Researcher: A phenylalanine stands out in one of the target's loops, next to a stretch of strand lined with hydrophobic side chains. The target is a cupin domain-containing protein from a Chitinophagaceae bacterium, and the binder is a nanobody.

The target sequence is MRYLIVFACFSVTNLFAQSHVSLDTLIPKGAYENISLQPLNSDSNVTSIVIWIKEEVKPHLHATHSEHAYILEGSGRMLLDGKTIDVKAGDLIFMPQGIVHAVKVTSAVPMKVLSIQAPAFDGKDRIAVDVQW

The starting nanobody is QVQLVESGGALVQPGGSLRLSCAASGFTSGILGMPWYRQAPGKEREWVAGNISITGSKSYEDSVKGRFTISRDDARNTVYLQMNSLKPEDTAVYYCNVLIDDFYWGQGTQVTVSS

Modelled complex:
Amino acid sequence: MRYLIVFACFSVTNLFAQSHVSLDTLIPKGAYENISLQPLNSDSNVTSIVIWIKEEVKPHLHATHSEHAYILEGSGRMLLDGKTIDVKAGDLIFMPQGIVHAVKVTSAVPMKVLSIQAPAFDGKDRIAVDVQW
Amino acid sequence: QVQLVESGGALVQPGGSLRLSCAASGFTSGILGMPWYRQAPGKEREWVAGNISITGSKSYEDSVKGRFTISRDDARNTVYLQMNSLKPEDTAVYYCNVLIDDFYWGQGTQVTVSS
């Protein structure tokens, strides 16, 4: 348990992750059509991402994580567990594991979202769902 | 438009090796990873290997663990799959993906393991 495990985990996370990020000055790196994202931080328990959305996020679910989405800018209409809700800047939305969700942006400006996912993003968790709404 | 170009597929004998490449372009977004999938004739597309950009961690489907190694060139948005000790059951079209918002598929690259 000593050096090897501690060095490997500590070195990787400390060198590349910043524990302090100012979200209000964070902008997309360049032009994009619908979605741009910036990964922020992760350990084995949690992943944080900033997402900019111009038009939509299609219906999907997360097989192995729950997600909180805090809306920093913009507004939209959201499908969540078979219901449609209006969302805007300042709203916090909880998307439990396995629950279908989607968003259609209604604001002229892109929707800017802080996404917090737990447990950590594993790269194979997102499952598209073919539903009309 | 996101574009994915897979290459490196070939016909090889059992026990042989191949190195696949996949170049991704047409986006300015950050990415969460660049996984590999494969689809054998008559079967569903299945996840084979993945990387997680933010942590650098790598993971593999059980049947390829120890034989396949995923690696990435961030400067070129290119992911590689080194495949060693190839078996007939590894025969498939191999696809890469770039994890942003949706699934993006290229034409894939055919790997055939046969004597």

How do they fit together?

Modeller: All structures and binding effects here are predictions, since none of these binders has been made or tested. Numbering runs sequentially along each chain, without an antibody scheme. That phenylalanine is the target's Phe121, and the binder's Leu32, Ile52 and Leu99 gather around it. CDR1 hydrogen-bonds to the target's backbone at Ala31 and Leu37, CDR2 covers target residues Pro39 to Ser42, and CDR3 reaches the target's Ile35, Lys58 and Arg126.

Researcher: What happens in the first trial, with Ser29Ile and Asp101Tyr?

Modeller: It ranks far worse than the start, and no reliable pose emerges. The binder's Ser29 hydrogen-bonds to the backbone of target Leu37, which isoleucine's side chain cannot do. Asp101 lies against target Ile35, where tyrosine adds considerable bulk. Either substitution could be responsible.

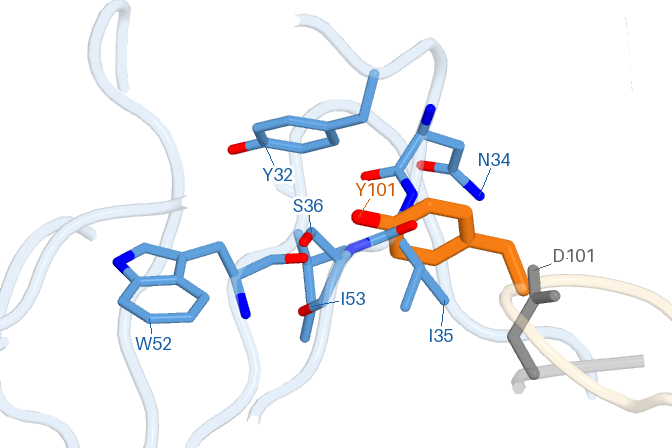
Asp101Tyr is laid onto the earlier pose near target Asn34, Ile35 and Ser36, with the old side chain gray, the new one orange and target residues blue. The close-ups each come from a single predicted structure, whose polar contacts are dashed; the text goes by what most predictions agree on, which may be fewer bonds.

Researcher: And Ile52Phe with Ile54Val, in CDR2?

Modeller: Predicted affinity decreases sharply, and the placement becomes uncertain. The binder's Ile52 rests on target Phe121 and Asp122, while Ile54 covers Pro39 to Ser42. A rigid ring may crowd the first spot, and valine may underfill the second.

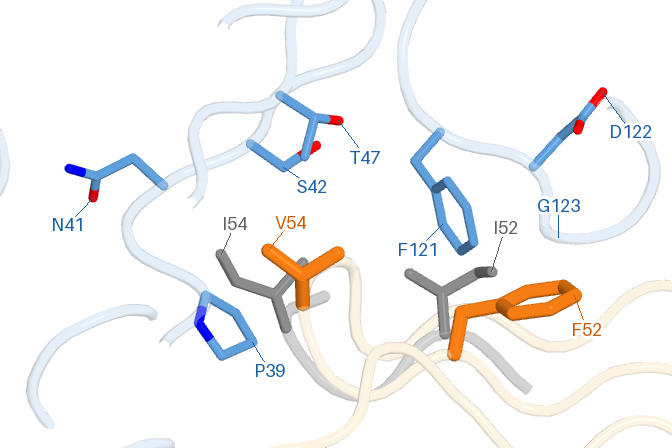
Ile52Phe and Ile54Val are shown with target Pro39, Asn41, Ser42, Phe121 and Asp122.

Researcher: How does Thr28Asn with Ile100Val fare?

Modeller: It ranks worse. The binder's Asn28 keeps threonine's hydrogen bond to the backbone of target Ala31 and adds one from its own backbone to Ser36. However, Val100 only grazes target Leu37, which isoleucine packs against. That lost hydrophobic contact may outweigh the polar gain.

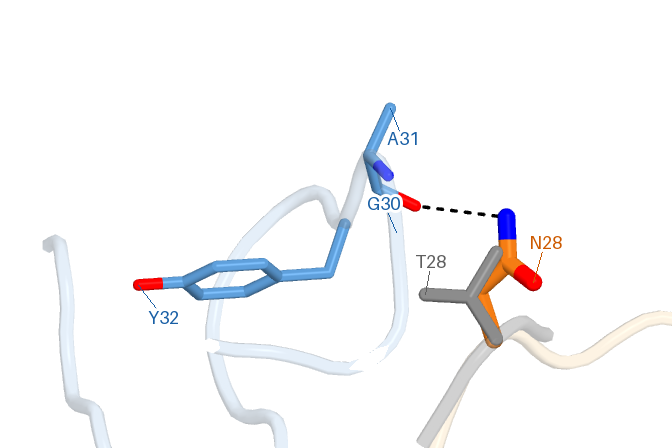
Thr28Asn is shown beside target Gly30, Ala31 and Tyr32.

Researcher: What about Ile52Val with Ile54Met?

Modeller: This pair is predicted to bind better and becomes the best design so far. The binder's Val52 still contacts target Phe121 and Asp122, so a smaller side chain seems sufficient. Met54 keeps target Pro39, Asn41 and Ser42, trading Leu40 for Thr47. Its flexible, unbranched chain may settle more easily there, though the credit cannot be divided. Both substitutions carry forward.

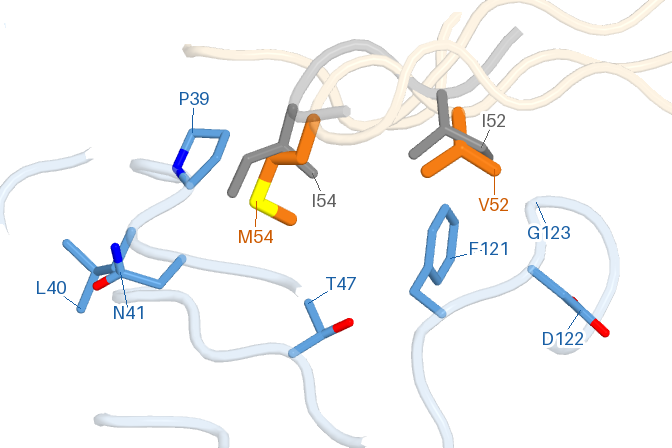
Ile52Val and Ile54Met are shown with target Pro39, Asn41, Thr47, Phe121 and Asp122.

Researcher: From that design, what do Leu32Tyr and Lys58Asp do?

Modeller: They rank far worse, with no dependable pose. The binder's Leu32 nestles among target Leu37, Pro39, Ile49 and Phe121, a hydrophobic cluster that may lack room for tyrosine. The binder's own Lys58 has no stable target contact, although reversing its charge could matter indirectly.

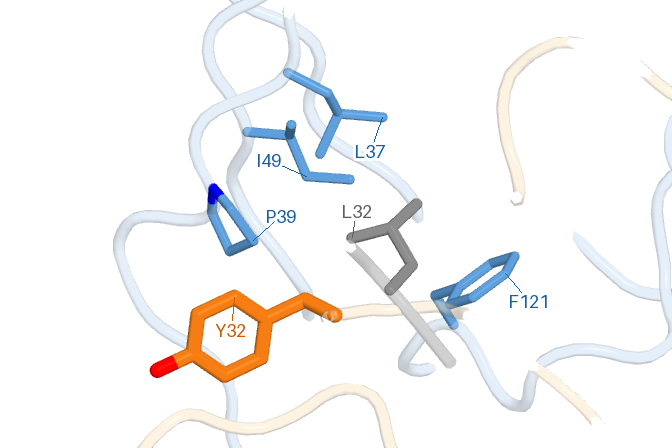
Leu32Tyr is shown among target Leu37, Pro39, Ile49 and Phe121.

Researcher: How about Ser59Arg with Asp102His?

Modeller: Predicted affinity decreases. The binder's Ser59 only brushes target Asp122, and arginine brings a positive charge close to target Lys124. His102 gives up a negative charge near target Lys58 and Arg126. Both changes plausibly suit these basic patches poorly. Despite some new contacts elsewhere, the binder's Leu99 also loses target Phe121 and Gly123, and Leu32 loses Leu37.

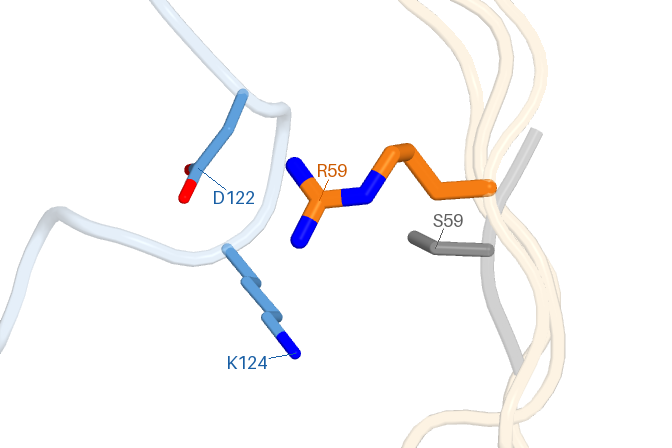
Ser59Arg is shown near target Asp122 and Lys124.

Researcher: What comes of Thr28Pro with Gly56Thr?

Modeller: The variant is predicted to bind much worse and has no trustworthy pose. The binder's Thr28 hydrogen-bonds to the backbone of target Gly30 and Ala31, whereas proline has no donor and restricts the loop. Gly56 has no lasting target contact, but it may permit a CDR2 turn that threonine resists.

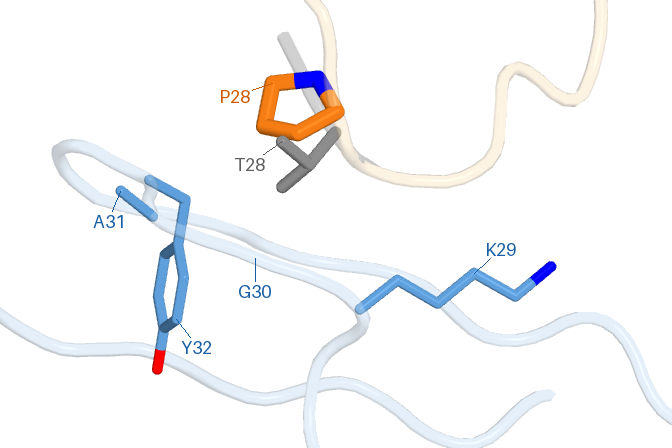
Thr28Pro is shown beside target Lys29, Gly30, Ala31 and Tyr32.

Researcher: And Ser57Val with Lys58Phe?

Modeller: That trial ranks far worse, and the binder shifts position. Neither binder residue touches the target consistently before or after, so the contacts do not explain the loss.

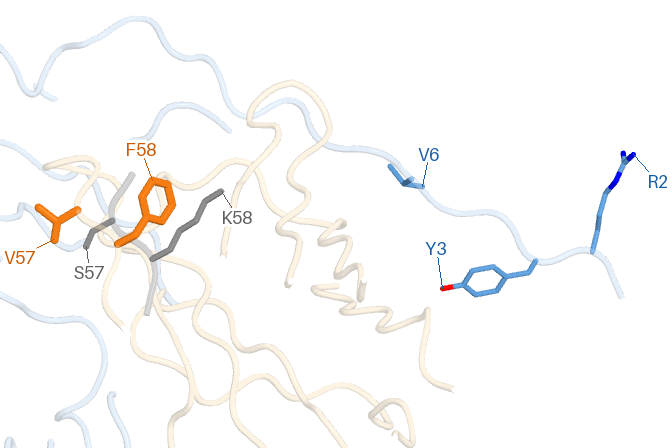
Ser57Val and Lys58Phe are shown with target Arg2, Tyr3 and Val6.

Researcher: What does Gly56Ala with Asp102Arg give?

Modeller: A large decrease in predicted affinity, with no settled pose. The binder's Asp102 sits at the edge of target Lys58 and Arg126, so arginine there may be repelled. Alanine also removes glycine's backbone freedom at binder position 56, which could contribute.

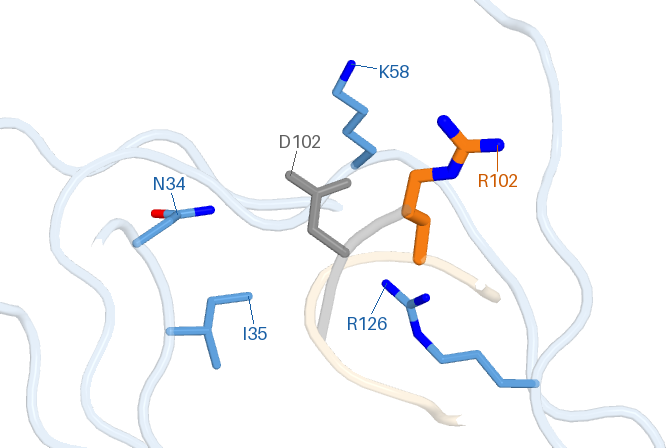
Asp102Arg is shown near target Asn34, Ile35, Lys58 and Arg126.

Researcher: How do Gly30Arg and Leu99Ala compare with the best design so far?

Modeller: They rank far worse, and the complex cannot be placed reliably. The binder's Gly30 pairs backbone to backbone with target Leu37, a close approach that arginine might obstruct. Leu99 covers target Phe121 and Gly123, which alanine is probably too short to reach.

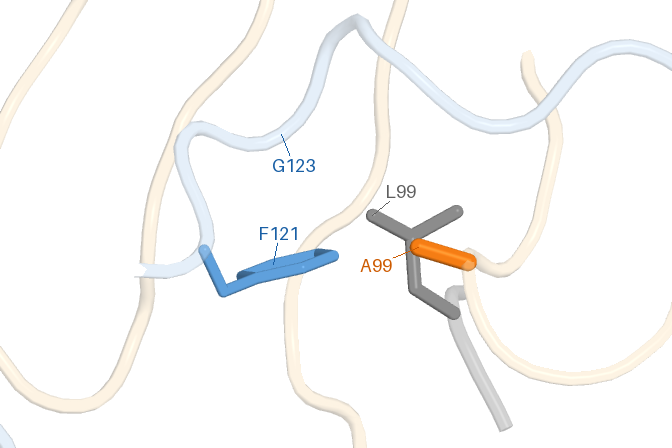
Leu99Ala is shown with target Phe121 and Gly123.

Researcher: What about Leu32Met with Gly56Val?

Modeller: This design is predicted to bind worse. The binder's Met32 reaches the same target residues as leucine, namely Leu37, Pro39, Ile49 and Phe121, and Val56 gains no stable contact. The pose shifts, though. The contacts offer no clear cause, but every replacement of Gly56 accompanies a loss, which suggests loop geometry matters.

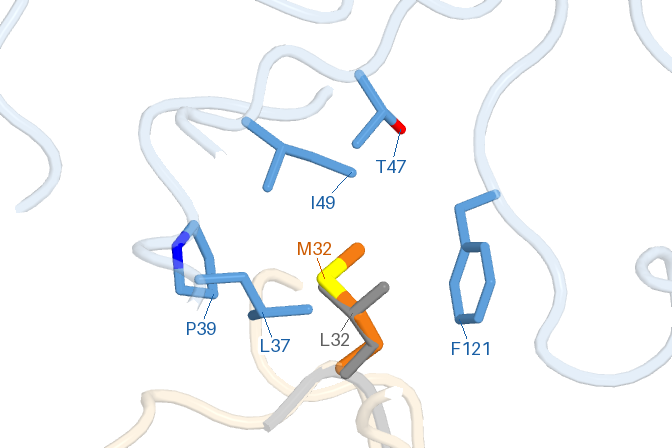
Leu32Met is shown among target Leu37, Pro39, Thr47, Ile49 and Phe121.

Researcher: And Ser29Thr with Leu32Ile?

Modeller: It ranks far worse, without a credible pose. The binder's Ser29 fits against target Ser36 and bonds to Leu37, while Leu32 fills the cluster beside Phe121. Both substitutions preserve the chemistry but add a branch next to the backbone, so I infer that shape is tightly constrained at one or both positions.

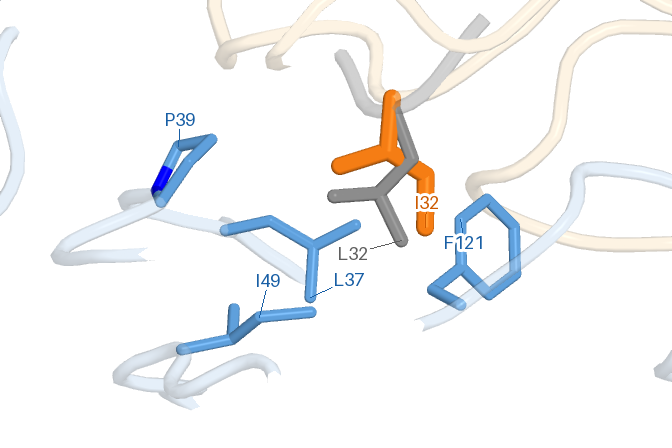
Leu32Ile is shown among target Leu37, Pro39, Ile49 and Phe121.

Researcher: What happens with Ser59Lys and Asp101Trp?

Modeller: Predicted affinity decreases. The binder's Trp101 keeps the backbone hydrogen bond to target Arg126 and spreads across Ile35, Leu37, Ile49, Ile51 and Val57. But it forfeits the salt bridge that Asp101 makes with Arg126 in the best design so far. Lys59, like serine, scarcely meets target Asp122. The extra packing apparently fails to offset the altered charges or added bulk.

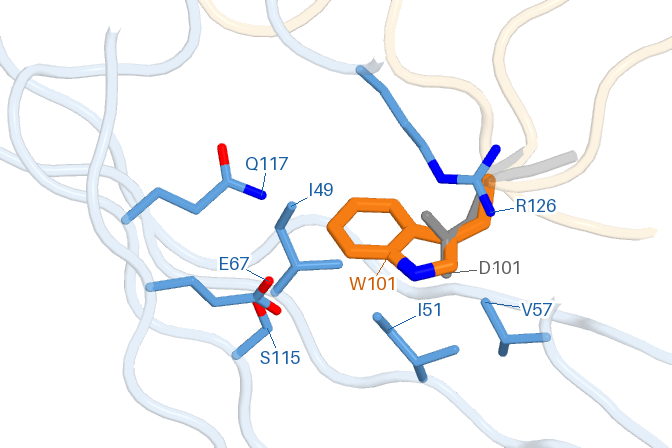
Asp101Trp is shown with target Ile49, Ile51, Val57 and Arg126.

Researcher: How does Met54Leu with Phe103Asp fare?

Modeller: It is predicted to bind better and becomes the best design so far. The binder's Leu54 retains target Pro39, Asn41 and Ser42, regaining Leu40 in place of Thr47. Asp103 exchanges phenylalanine's contact with target Ala128 for a salt bridge to target Lys58.

The pose also shifts. The binder's Trp47 and Ser59 now hydrogen-bond to the backbone of target Gly123 and Asp122, respectively, and Asp101 bonds to Asn34. Meanwhile, the binder's Leu32 leaves target Leu37 and Leu99 leaves Gly123. The polar gains may explain the improvement, but neither substitution is isolated. Both carry forward.

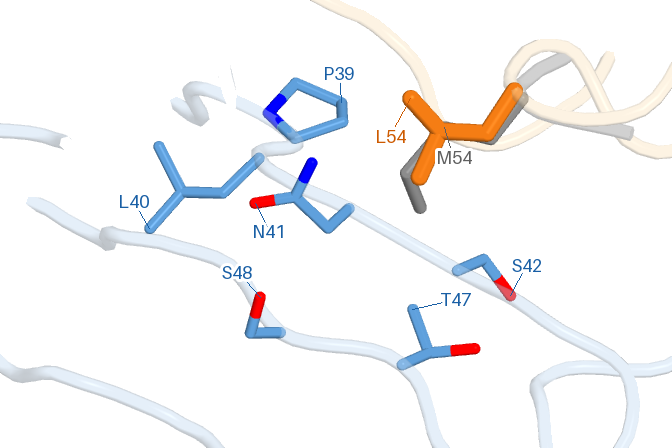
Met54Leu is shown against target Pro39, Leu40, Asn41, Ser42 and Thr47.

Researcher: On that background, what do Leu32Arg and Tyr104Arg do?

Modeller: They rank far worse and yield no convincing pose. Arginine at binder position 32 would push a charge among target Pro39, Ile49 and Phe121, where leucine packs, and that is probably costly. The other substitution removes the tyrosine that hydrogen-bonds to target Glu33.

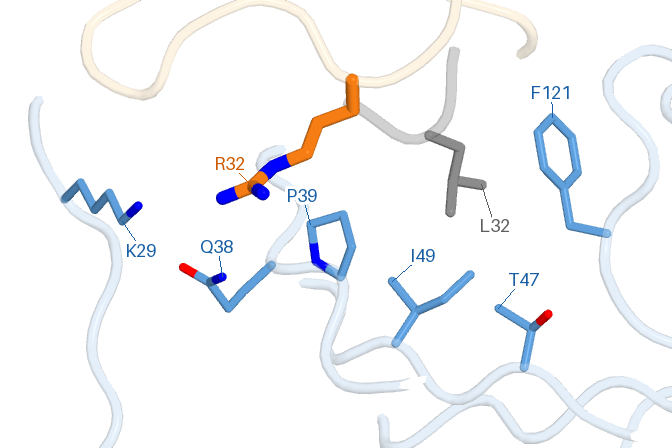
Leu32Arg is laid onto the earlier pose near target Pro39, Thr47, Ile49 and Phe121.

Researcher: And Leu54Ile with Leu99Gly?

Modeller: Predicted affinity decreases greatly. The binder's Ile54 touches the same stretch as leucine, target Pro39 to Ser42. Gly99, however, abandons target Phe121 and only skims Arg126. The binder's Ile100 also moves from target Ile35 to Leu37, and Tyr104 loses Glu33. Losing the leucine that anchors CDR3 looks the likelier cause, though position 54 may contribute.

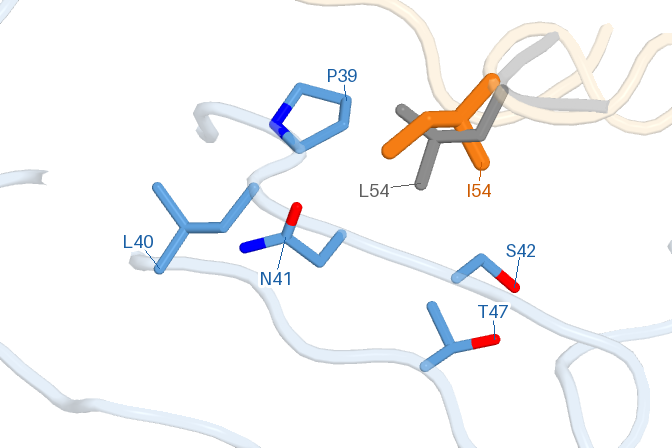
Leu54Ile is shown against target Pro39, Leu40, Asn41 and Ser42.

Researcher: What about Gly50Ser with Ile100Leu?

Modeller: The pair is predicted to bind much worse. The binder's Ser50 contacts target Gly123, which glycine hardly reaches, and hydrogen-bonds to its backbone, but Trp47 loses its own bond there. Leu100 rests on target Leu37 instead of Ile35, while the binder's Asp101 and Tyr104 lose their bonds to Asn34 and Glu33. The local gain seems to come with a wider disruption.

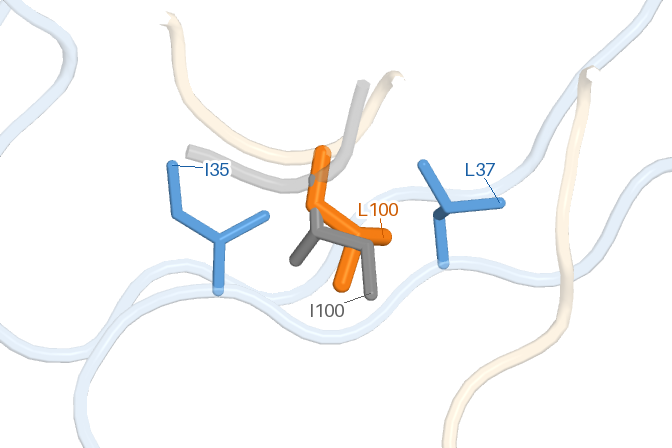
Ile100Leu is shown with target Ile35 and Leu37.

Researcher: Which design comes out best overall?

Modeller: The one carrying Ile52Val, Ile54Leu and Phe103Asp relative to the start. It ranks far better than the starting nanobody, and its predicted interface is confident.

Its sequence is QVQLVESGGALVQPGGSLRLSCAASGFTSGILGMPWYRQAPGKEREWVAGNVSLTGSKSYEDSVKGRFTISRDDARNTVYLQMNSLKPEDTAVYYCNVLIDDDYWGQGTQVTVSS

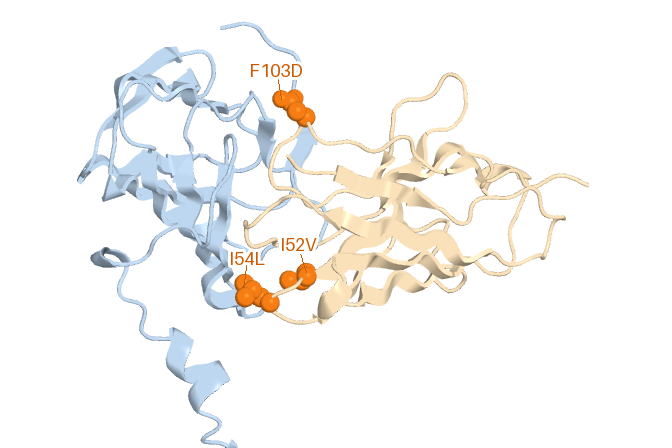
The whole final complex is shown with the target pale blue, the binder pale orange and the side chains that differ from the start as orange spheres.

Researcher: So what does this target want from a binder?

Modeller: The predictions favor closely fitted aliphatic side chains around target Phe121: leucine at binder positions 32 and 99, and valine at 52. The binder's Leu54 covers target Pro39 to Ser42, and Ile100 covers Ile35. In CDR1, they favor keeping the small Thr28, Ser29 and Gly30, which bond to the target's backbone.

Around that core, they favor acidic and hydrogen-bonding groups. The binder's Asp102 pairs with target Arg126, Asp103 with Lys58, Asp101 with Asn34 and Tyr104 with Glu33, while Trp47 and Ser59 hold the backbone just beyond Phe121.

Because the substitutions come in pairs, individual preferences remain inferences. Still, the predictions argue against bulk or charge in the hydrophobic cluster, shortening the binder's Leu99, replacing its Gly56, or bringing positive charge toward target Lys58, Lys124 and Arg126.